The target is a response regulator receiver domain-containing protein from Pedobacter.

Target sequence: MKKVYLIDDDEVFVFLTKRIIEKSNANVSIQVFTNGQDAIDHLMDIALDKDALPDVILLDLNMPVMDGWEFLEAYQYIEFANKRPDLYIVTSSISPHEIERAKHLKIVNEFIVKPLAKEKFIEIISNL

Starting antibody Fv, each chain numbered sequentially (H: marks heavy, L: light, and target residues have no prefix): VH: EVQLVESGGGLVQPDGSLRLSCAVSGYKEFILAYWNWIRQTPGKGLEWVASVYLSRPPEYNPSVKGRITISRDGSKNTFYLQMNSLRAEDTAVYYCAKMPARKAERKFDVWGQGTLVTVSS VL: DIQLTQSPSSLSASVGDRVTITCRASKSVSSDGINYLNWYQQKPGRAPKLLIYAASKLQSGVPSRFSGSGSGTHFTLTISSLQPEDFATYYCQQTLETPYTFGQGTKVEIK

The predicted pose of the binder on its target:
């Protein structure tokens, strides 16, 4: 079973993403975090447990408490016992500056503008 | 190796103010730790004062709440203790200390050397 | 607030002796399979030094003659063979919840 973390406070997007996962027939579990701080704290607690790590993180940029860029700043310093989770930015932003910024981060696999299409999700999971 | 160095201690009058600094070196994960102030007196022993971590609200010992503020500046790898309305009972050696962010390791694993704050009339 | 009471307040022992110090918490400091209880050594004029964390885990660089045990509200620090450099005051500390609190200390004097 592949483990997916969705870090996004948009309840509509979270619901739609869960529906995409259900319809994909992939053996996938999802865990949702509604802000970056809760996600960082959780990742820190499990970082040294290779069986607990997610396979992929889907990260929104616009969130309360700790936004996605603040999350990435902290996340880059987390030491994992095994391979770092693959991370995709999935956000409504079309800012050329944010897209360019993401390209220079080795910890970011891809910048995806919402909505997240079923075919794109299947592609992400198939690359695992 | 991680080193913590306090500064800003000294003599201050009652009801005065003082700002302590803790400079952190040799630790690139500055934002992934709880940064703490602990003070020590012969009468009260060791007393935790305040802690700051990422985007969480800072936490304070109730004994100092409302008079003391902890803050951090990641660009300088430094955190601070602003102390106001100082009283004789605030006379202590003040230590800064690092606590790892993981629950399994809630320990003060690195300490500074301490700085003396003396509140006298 | 969680109060920690250490016993004894002071002791005197010879080099080579086995020394045991206890720490009692006013309520359990164990949660989620973790014991939030640490032990520190402090020599005069120096900052505290971490010895034991999570009740029983030895901090890196600390001699193996130091060990800790316990859970819930009762904890012990043991020095299996006291050395001259172990003259110090020892403190327990809980980190289950804020305010984090320390025991009153145990002074170990070497004859």
């Amino acid at each position: 079973m592949k483990k997916v973390y969705l870090i996004d406070d948009d309840e509509v997007f979270v619901f739609l993403t869960k529906r995409i996962i259900e319809k994909s027939n992939a053996n996938v579990s999802i865990q949702v975090f509604t802000n970056g701080q809760d996600a960082i704290d959780h990742l820190m607690d499990i970082a040294l447990d290779k069986d607990a790590l997610p396979d992929v993180i889907l990260l929104d940029l616009n969130m309360p408490v700790m936004d996605g860029w603040e999350f990435l700043e902290a996340y880059q310093y987390i030491e994992f016992a095994n391979k770092r989770p693959d991370l995709y930015i999935v956000t409504s932003s079309i800012s050329p500056h944010e897209i360019e910024r993401a390209k220079h981060l080795k910890i970011v696999n891809e910048f995806i503008v919402k909505p997240l299409a079923k075919e794109k999700f299947i592609e992400i999971i198939s690359n695992l | 190796e991680v080193q913590l160095v306090e500064s800003g201690g000294g003599l201050v009058q009652p009801d005065g103010s003082l700002r302590l600094s803790c400079a952190v070196s040799g630790y690139k994960e500055f934002i992934l730790a709880y940064w703490n102030w602990i003070r020590q007196t012969p009468g009260k022993g060791l007393e935790w004062v305040a802690s700051v971590y990422l985007s969480r609200p800072p936490e304070y010992n109730p004994s100092v709440k409302g008079r003391i503020t902890i803050s951090r500046d990641g660009s300088k790898n430094t955190f601070y203790l602003q102390m106001n309305s100082l009283r004789a009972e605030d006379t202590a050696v003040y230590y800064c200390a690092k606590m790892p962010a993981r629950k399994a390791e809630r320990k003060f694993d690195v300490w500074g050397q301490g700085t003396l704050v003396t509140v006298s009339s | 607030d969680i109060q920690l009471t250490q016993s004894p307040s002071s002791l005197s022992a010879s080099v080579g002796d086995r020394v045991t110090i206890t720490c009692r918490a006013s309520k359990s400091v164990s949660s989620d399979g973790i014991n939030y209880l640490n032990w520190y050594q402090q020599k005069p004029g120096r900052a505290p030094k971490l010895l034991i964390y999570a009740a029983s885990k030895l901090q890196s660089g600390v001699p193996s003659r130091f060990s800790g045990s316990g859970s819930g509200t009762h904890f012990t620090l043991t020095i299996s063979s006291l050395q001259p450099e172990d003259f110090a005051t020892y403190y327990c500390q809980q980190t289950l919840e804020t305010p984090y609190t320390f025991g009153q200390g145990t002074k170990v004097e070497i004859k």

All structures and binding outcomes here were computed by a prediction model, and none was measured experimentally.

The first mutant swapped R to I at position H:56, in CDR-H2, where the arginine lay against the target's Q37 and formed salt bridges with D38 and D41. In this model, the swap appeared to leave the binder far worse at binding the target. No reliable bound arrangement emerged, and the starting design remained the running best. Isoleucine offers neither charge nor side-chain hydrogen bonds, so it probably left this acidic patch without a partner.

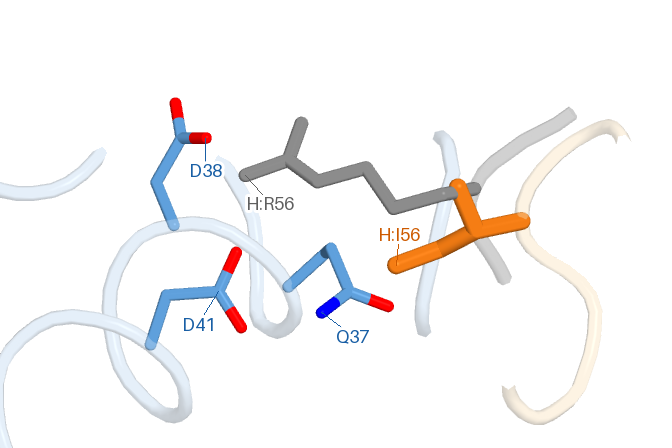
R to I at position H:56, overlaid on the earlier design's pose near Q37, D38 and D41, with the old side chain gray, the new one orange and target residues blue. In every panel, a dashed line is a polar contact in that particular model; the text counts only contacts that most of the models share.

The next swap was R to Y at position H:102, in CDR-H3, where the arginine rested on the target's M44 and L48. As far as predicted binding went, it was beneficial, and this mutant became the running best. The tyrosine kept those contacts, added A47 and hydrogen-bonded to the backbone of E79. An aromatic ring with a polar tip probably suited this largely nonpolar surface better than a charged group did. Elsewhere, H:Y27 gained a hydrogen bond to E73 and joined H:K28 against Y77, while H:I31 lost contact with E73 and H:K103 lost its backbone hydrogen bond to D45.

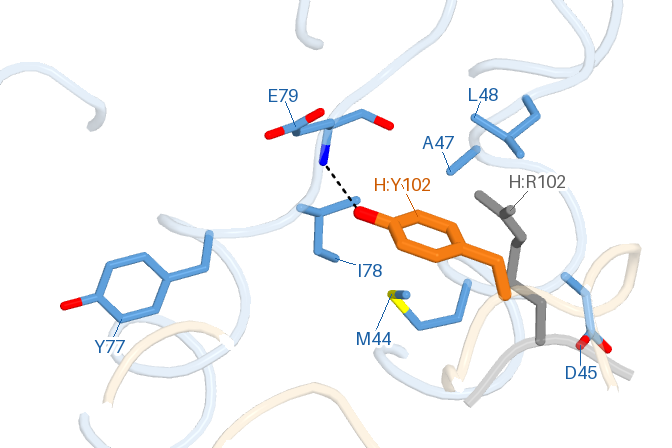
R to Y at position H:102, with the target's M44, A47, L48 and E79 among the residues shown.

H:Y34, in CDR-H1, had no consistent contact with the target. Swapping Y to R at position H:34 gave essentially no change in predicted binding, and the running best stood. The arginine found no steady partner either, which probably explains why so different a side chain mattered so little.

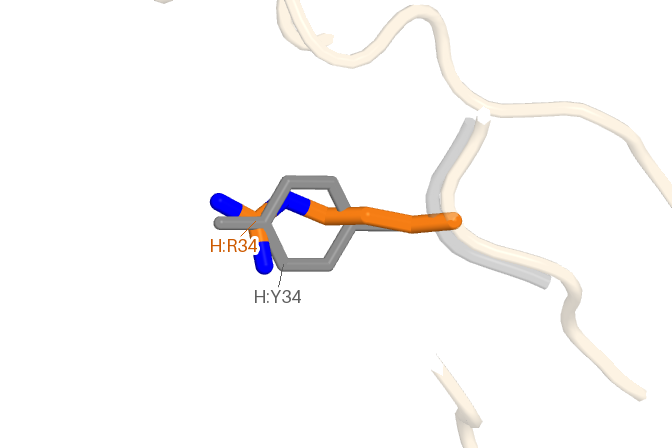
Y to R at position H:34, with no target residue near enough to be drawn.

Also in CDR-H1, K to I at position H:28 replaced a lysine that lay along the target's Y77 and formed a salt bridge with E79. This mutant was expected to bind less tightly than the running best and was dropped. The isoleucine only grazed Y77, and H:Y27 lost its hold on E73 and Y77. H:I31 regained E73 and H:E29 moved against Y77, but that left H:E29 close to the like-charged E79. Trading an attraction for a repulsion at E79 was a likely part of the cost.

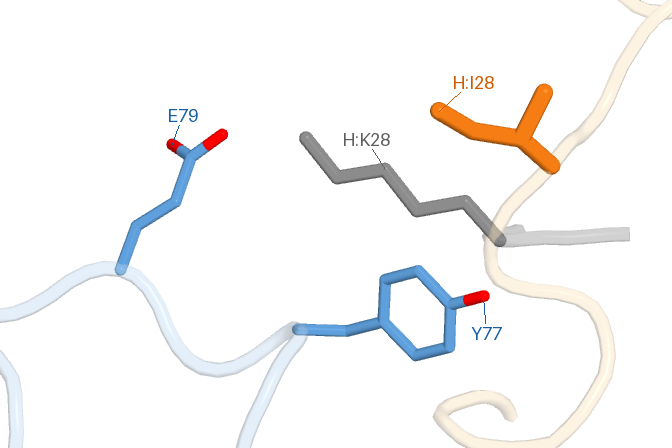
K to I at position H:28, beside the target's Y77 and E79.

R to G at position H:56 removed the side chain that touched the target's Q37 and paired with D38 and D41. With this swap, the binder was predicted to hold the target far more loosely, so it was not kept. As with isoleucine, the model found no dependable placement. Since both a bulky nonpolar side chain and no side chain fared badly, the likely cause was the loss of arginine's polar interactions.

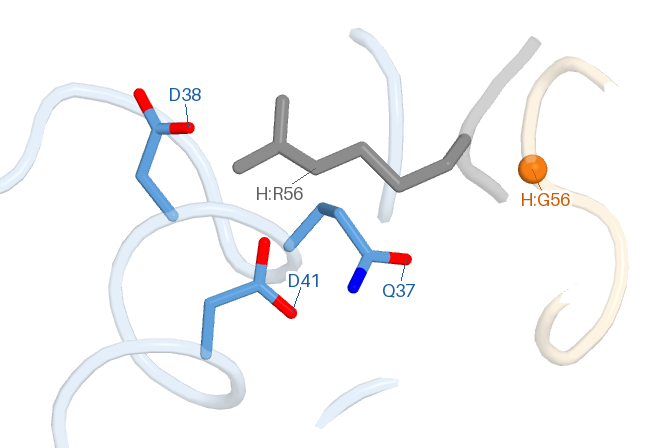
R to G at position H:56, superimposed on the earlier design's pose with the target's Q37, D38 and D41.

The swap of Y to H at position H:53, in CDR-H2, changed a tyrosine that only brushed the target's Q37, I40, D41 and M44 in the running best. In the model, it appeared to make the binder far worse at binding, and the tyrosine stayed. The complex had no trustworthy pose. Such light contacts do not explain so large an effect, although the tyrosine had hydrogen-bonded to D41 in the starting design and may also have supported the shape of the binding loops.

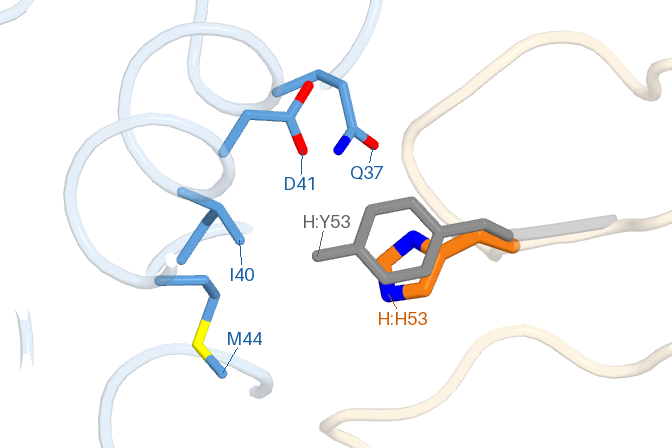
Y to H at position H:53, laid over the earlier design's pose near the target's Q37, I40, D41 and M44.

H:L32, in CDR-H1, sat against the target's M44, Y77 and I78. For predicted binding, swapping L to Y at position H:32 was severely detrimental, and the running best was unchanged. The model could not place the mutant with any certainty. Leucine appeared to fill a snug hydrophobic site, which a larger, rigid ring would probably overcrowd.

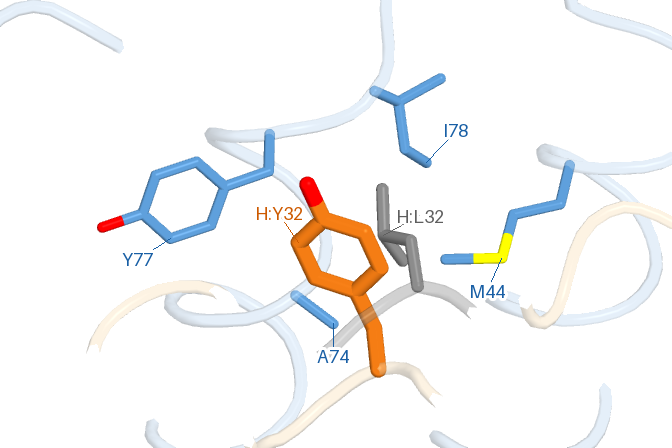
L to Y at position H:32, among the target's M44, A74, Y77 and I78.

Next came S to Y at position H:55, in CDR-H2. The serine touched the target's Q37, V65 and M66, with hydrogen bonds from its own backbone to Q37 and to the backbone of V65. The prediction was a better binder, and this mutant became the running best, now carrying both H:Y55 and H:Y102. The tyrosine kept the bond to Q37 and the packing on V65 and M66. It gave up the bond to V65 but reached E70, which it both lay against and hydrogen-bonded. Nearby, H:L54 lost contact with M66, while H:I31 regained E73. There was apparently room here for a ring to cover nonpolar surface and deliver a hydroxyl to an acidic side chain.

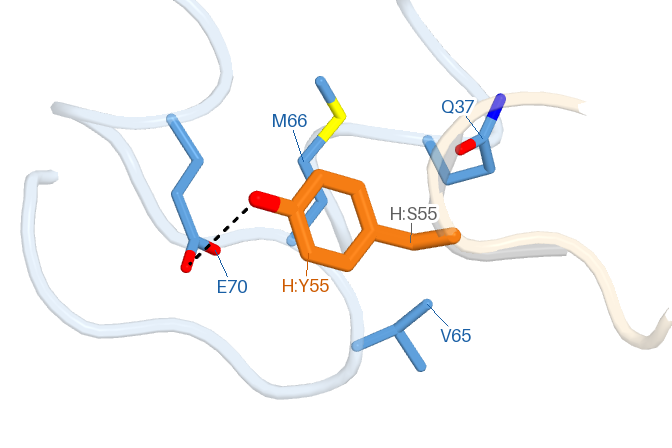
S to Y at position H:55, with the target's Q37, V65, M66 and E70.

R to N at position H:56 put a shorter, neutral side chain in place of the arginine that met the target's Q37, D38 and D41. The mutant was expected to bind less tightly than the running best and was set aside. Asparagine still packed on Q37, made a backbone hydrogen bond to it and hydrogen-bonded to D41. The salt bridges were gone, however, as was a backbone-to-backbone hydrogen bond between H:K103 and M44. The penalty was milder than with isoleucine or glycine, albeit on a different background, suggesting that a polar group can do part of the job but a long, positive side chain does it best.

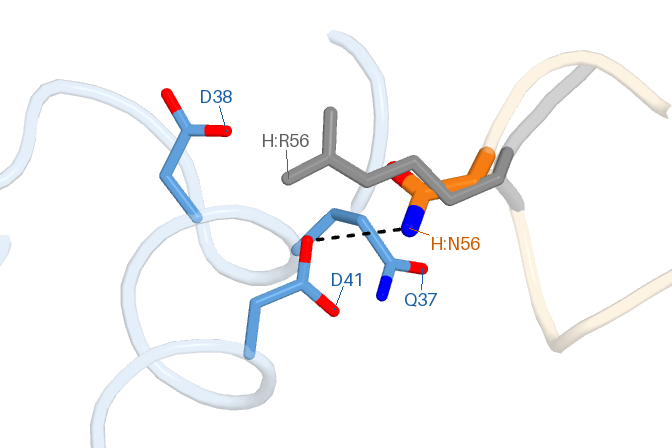
R to N at position H:56, facing the target's Q37, D38 and D41.

Y to R at position H:102 restored the original residue while keeping H:Y55. The tyrosine had covered the target's M44, A47 and L48 and bonded to the backbone of E79. With arginine back, the binder was modelled as holding the target more loosely, so the tyrosine was retained. Arginine packed on M44 and L48 and hydrogen-bonded to the M44 backbone, but missed A47 and E79. H:Y53 gained a hydrogen bond to D41, and the backbone of H:K103 switched its bond from M44 to D45. These changes evidently did not make up for the ring, and tyrosine was now favored over arginine with either residue at H:55.

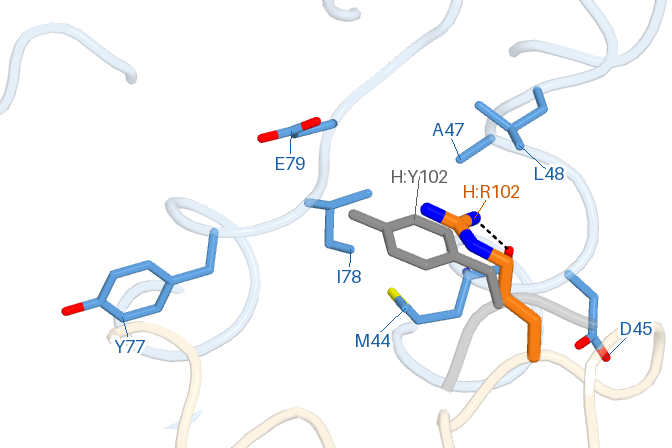
Y to R at position H:102, shown with target residues including M44, A47, L48 and E79.

Another mutant swapped Y to I at position H:102, again replacing the ring that spanned the target's M44, A47, L48 and E79. In this model, it appeared to be far worse at binding and was not carried forward. Isoleucine made only glancing contact with M44 and D45, while H:Y27 came away from E73 and H:L32 from A74. Hydrogen bonds to D41 from H:Y53 and to D45 from H:K103 appeared, and H:L54 touched M66, without rescuing it. Hydrophobicity alone was evidently not enough. Reach probably mattered, since both tyrosine and arginine extended to L48 and the short, branched isoleucine did not.

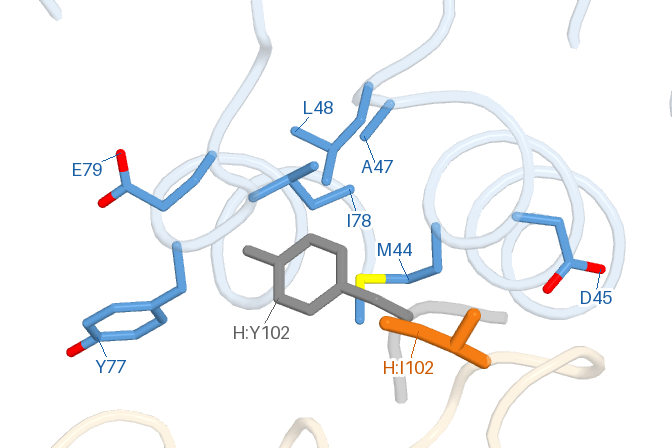
Y to I at position H:102, with the target's M44, D45, A47, L48 and E79 among those drawn.

L to F at position H:32 replaced the leucine nestled among the target's M44, A74, Y77 and I78. As far as computed binding went, the swap was highly detrimental, and leucine stayed. No convincing complex was produced. Phenylalanine lacks tyrosine's hydroxyl yet fared similarly, which pointed to the size or shape of the ring as the problem.

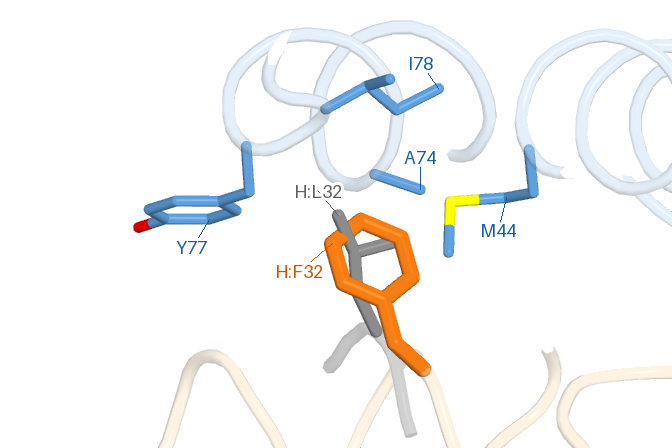
L to F at position H:32, surrounded by the target's M44, A74, Y77 and I78.

Y to N at position H:53 changed the tyrosine that lightly touched the target's Q37, I40, D41 and M44. The result was a much worse binder in prediction, and the running best held. Asparagine had no lasting target contact, and H:Y27, in a different loop, lost its contacts with E73 and Y77. Together with the histidine result, this hinted that the large ring helped to position the binding loops, though the contacts alone do not establish that.

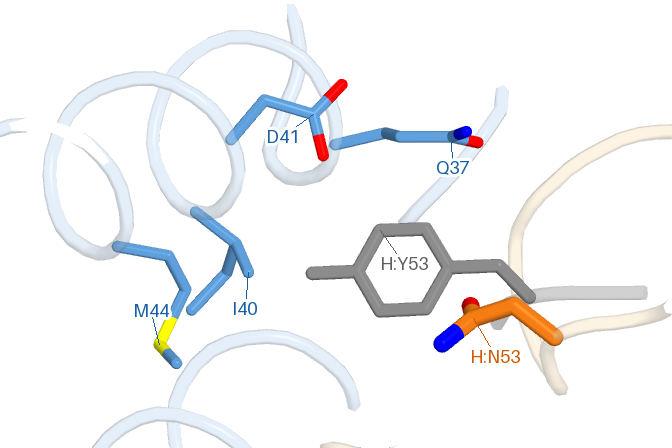
Y to N at position H:53, near the target's Q37, I40, D41 and M44.

In CDR-H2, L to I at position H:54 exchanged a leucine resting on the target's Q37 for its isomer. This mutant was expected to bind less tightly than the running best and was dropped. Isoleucine merely skimmed Q37 and M66. H:E105 gained contact with L48, but H:Y27 lost both E73 and Y77. Branching closer to the backbone may have spoiled the local fit and shifted the binder on the target.

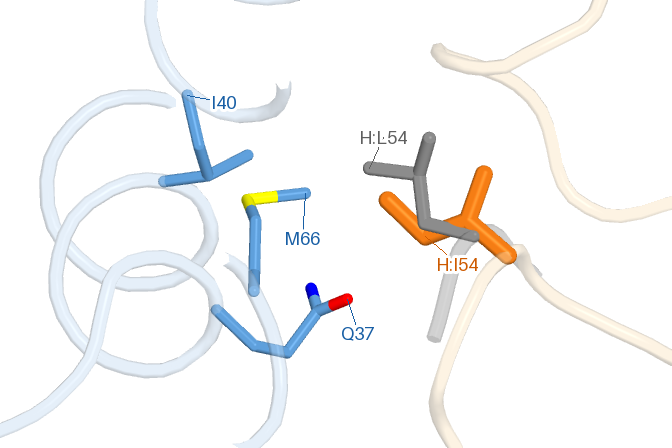
L to I at position H:54, beside the target's Q37, I40 and M66.

H:K103, in CDR-H3, lay against the target's D45 and formed a backbone-to-backbone hydrogen bond with M44. After a swap of K to N at position H:103, the binder was predicted to hold the target more loosely, so lysine was kept. Asparagine preserved both interactions, and H:Y53 even gained a hydrogen bond to D41, so the contacts do not account for the decline. One possibility is that lysine's charge helped near this acidic surface without forming a defined salt bridge.

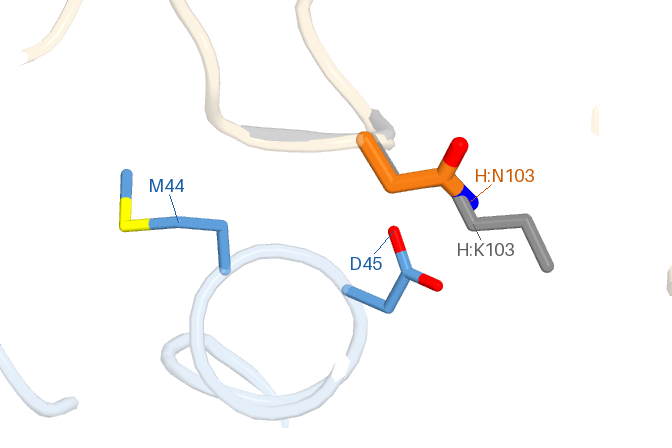
K to N at position H:103, next to the target's M44 and D45.

L to Y at position H:32 was tried again, this time with H:Y55 present and the leucine touching the target's M44, A74, Y77 and I78. In the model, it appeared to leave the binder far worse at binding, and the running best was retained. Once more there was no reliable pose, consistent with a site too tight for an aromatic ring on either background.

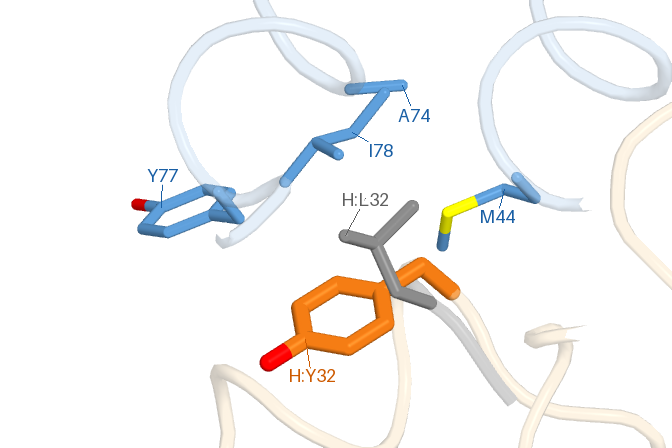
L to Y at position H:32 in the design carrying H:Y55, with the target's M44, A74, Y77 and I78.

The best design overall combined R to Y at position H:102 with S to Y at position H:55. It was predicted to bind far better than the starting design, with a confidently modelled interface.

Final sequence: VH: EVQLVESGGGLVQPDGSLRLSCAVSGYKEFILAYWNWIRQTPGKGLEWVASVYLYRPPEYNPSVKGRITISRDGSKNTFYLQMNSLRAEDTAVYYCAKMPAYKAERKFDVWGQGTLVTVSS VL: DIQLTQSPSSLSASVGDRVTITCRASKSVSSDGINYLNWYQQKPGRAPKLLIYAASKLQSGVPSRFSGSGSGTHFTLTISSLQPEDFATYYCQQTLETPYTFGQGTKVEIK

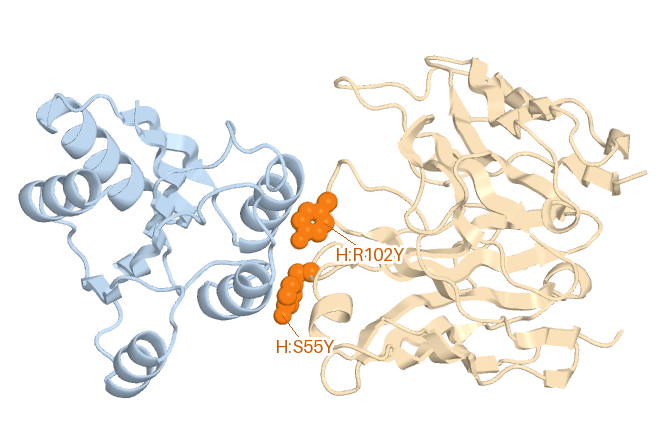
The whole final complex, with the target pale blue, the binder pale orange and the side chains changed from the start as orange spheres.

For this target, the predictions favored a heavy-chain interface that covers the nonpolar surface around M44 and Y77 and meets the surrounding acids with positive or hydrogen-bonding groups. At the center, they favored leucine at H:32 against M44, A74, Y77 and I78, accompanied by the unchanged H:I31 and H:A101, with H:Y27 on E73 and Y77. Tyrosine was preferred where a ring could pack and reach a polar partner: at H:102 across M44, A47 and L48 to the E79 backbone, and at H:55 across V65 and M66 to E70. Long, positive side chains were preferred at H:56 for D38 and D41, at H:28 for E79 and at H:103 beside D45.

The predictions argued against removing those charges, putting an aromatic ring at H:32 or shortening H:102 to isoleucine. They also favored keeping leucine at H:54 and tyrosine at H:53, where a smaller side chain was very costly despite how lightly the tyrosine touched the target. Only H:34, which had no steady target contact, took a swap with little predicted effect.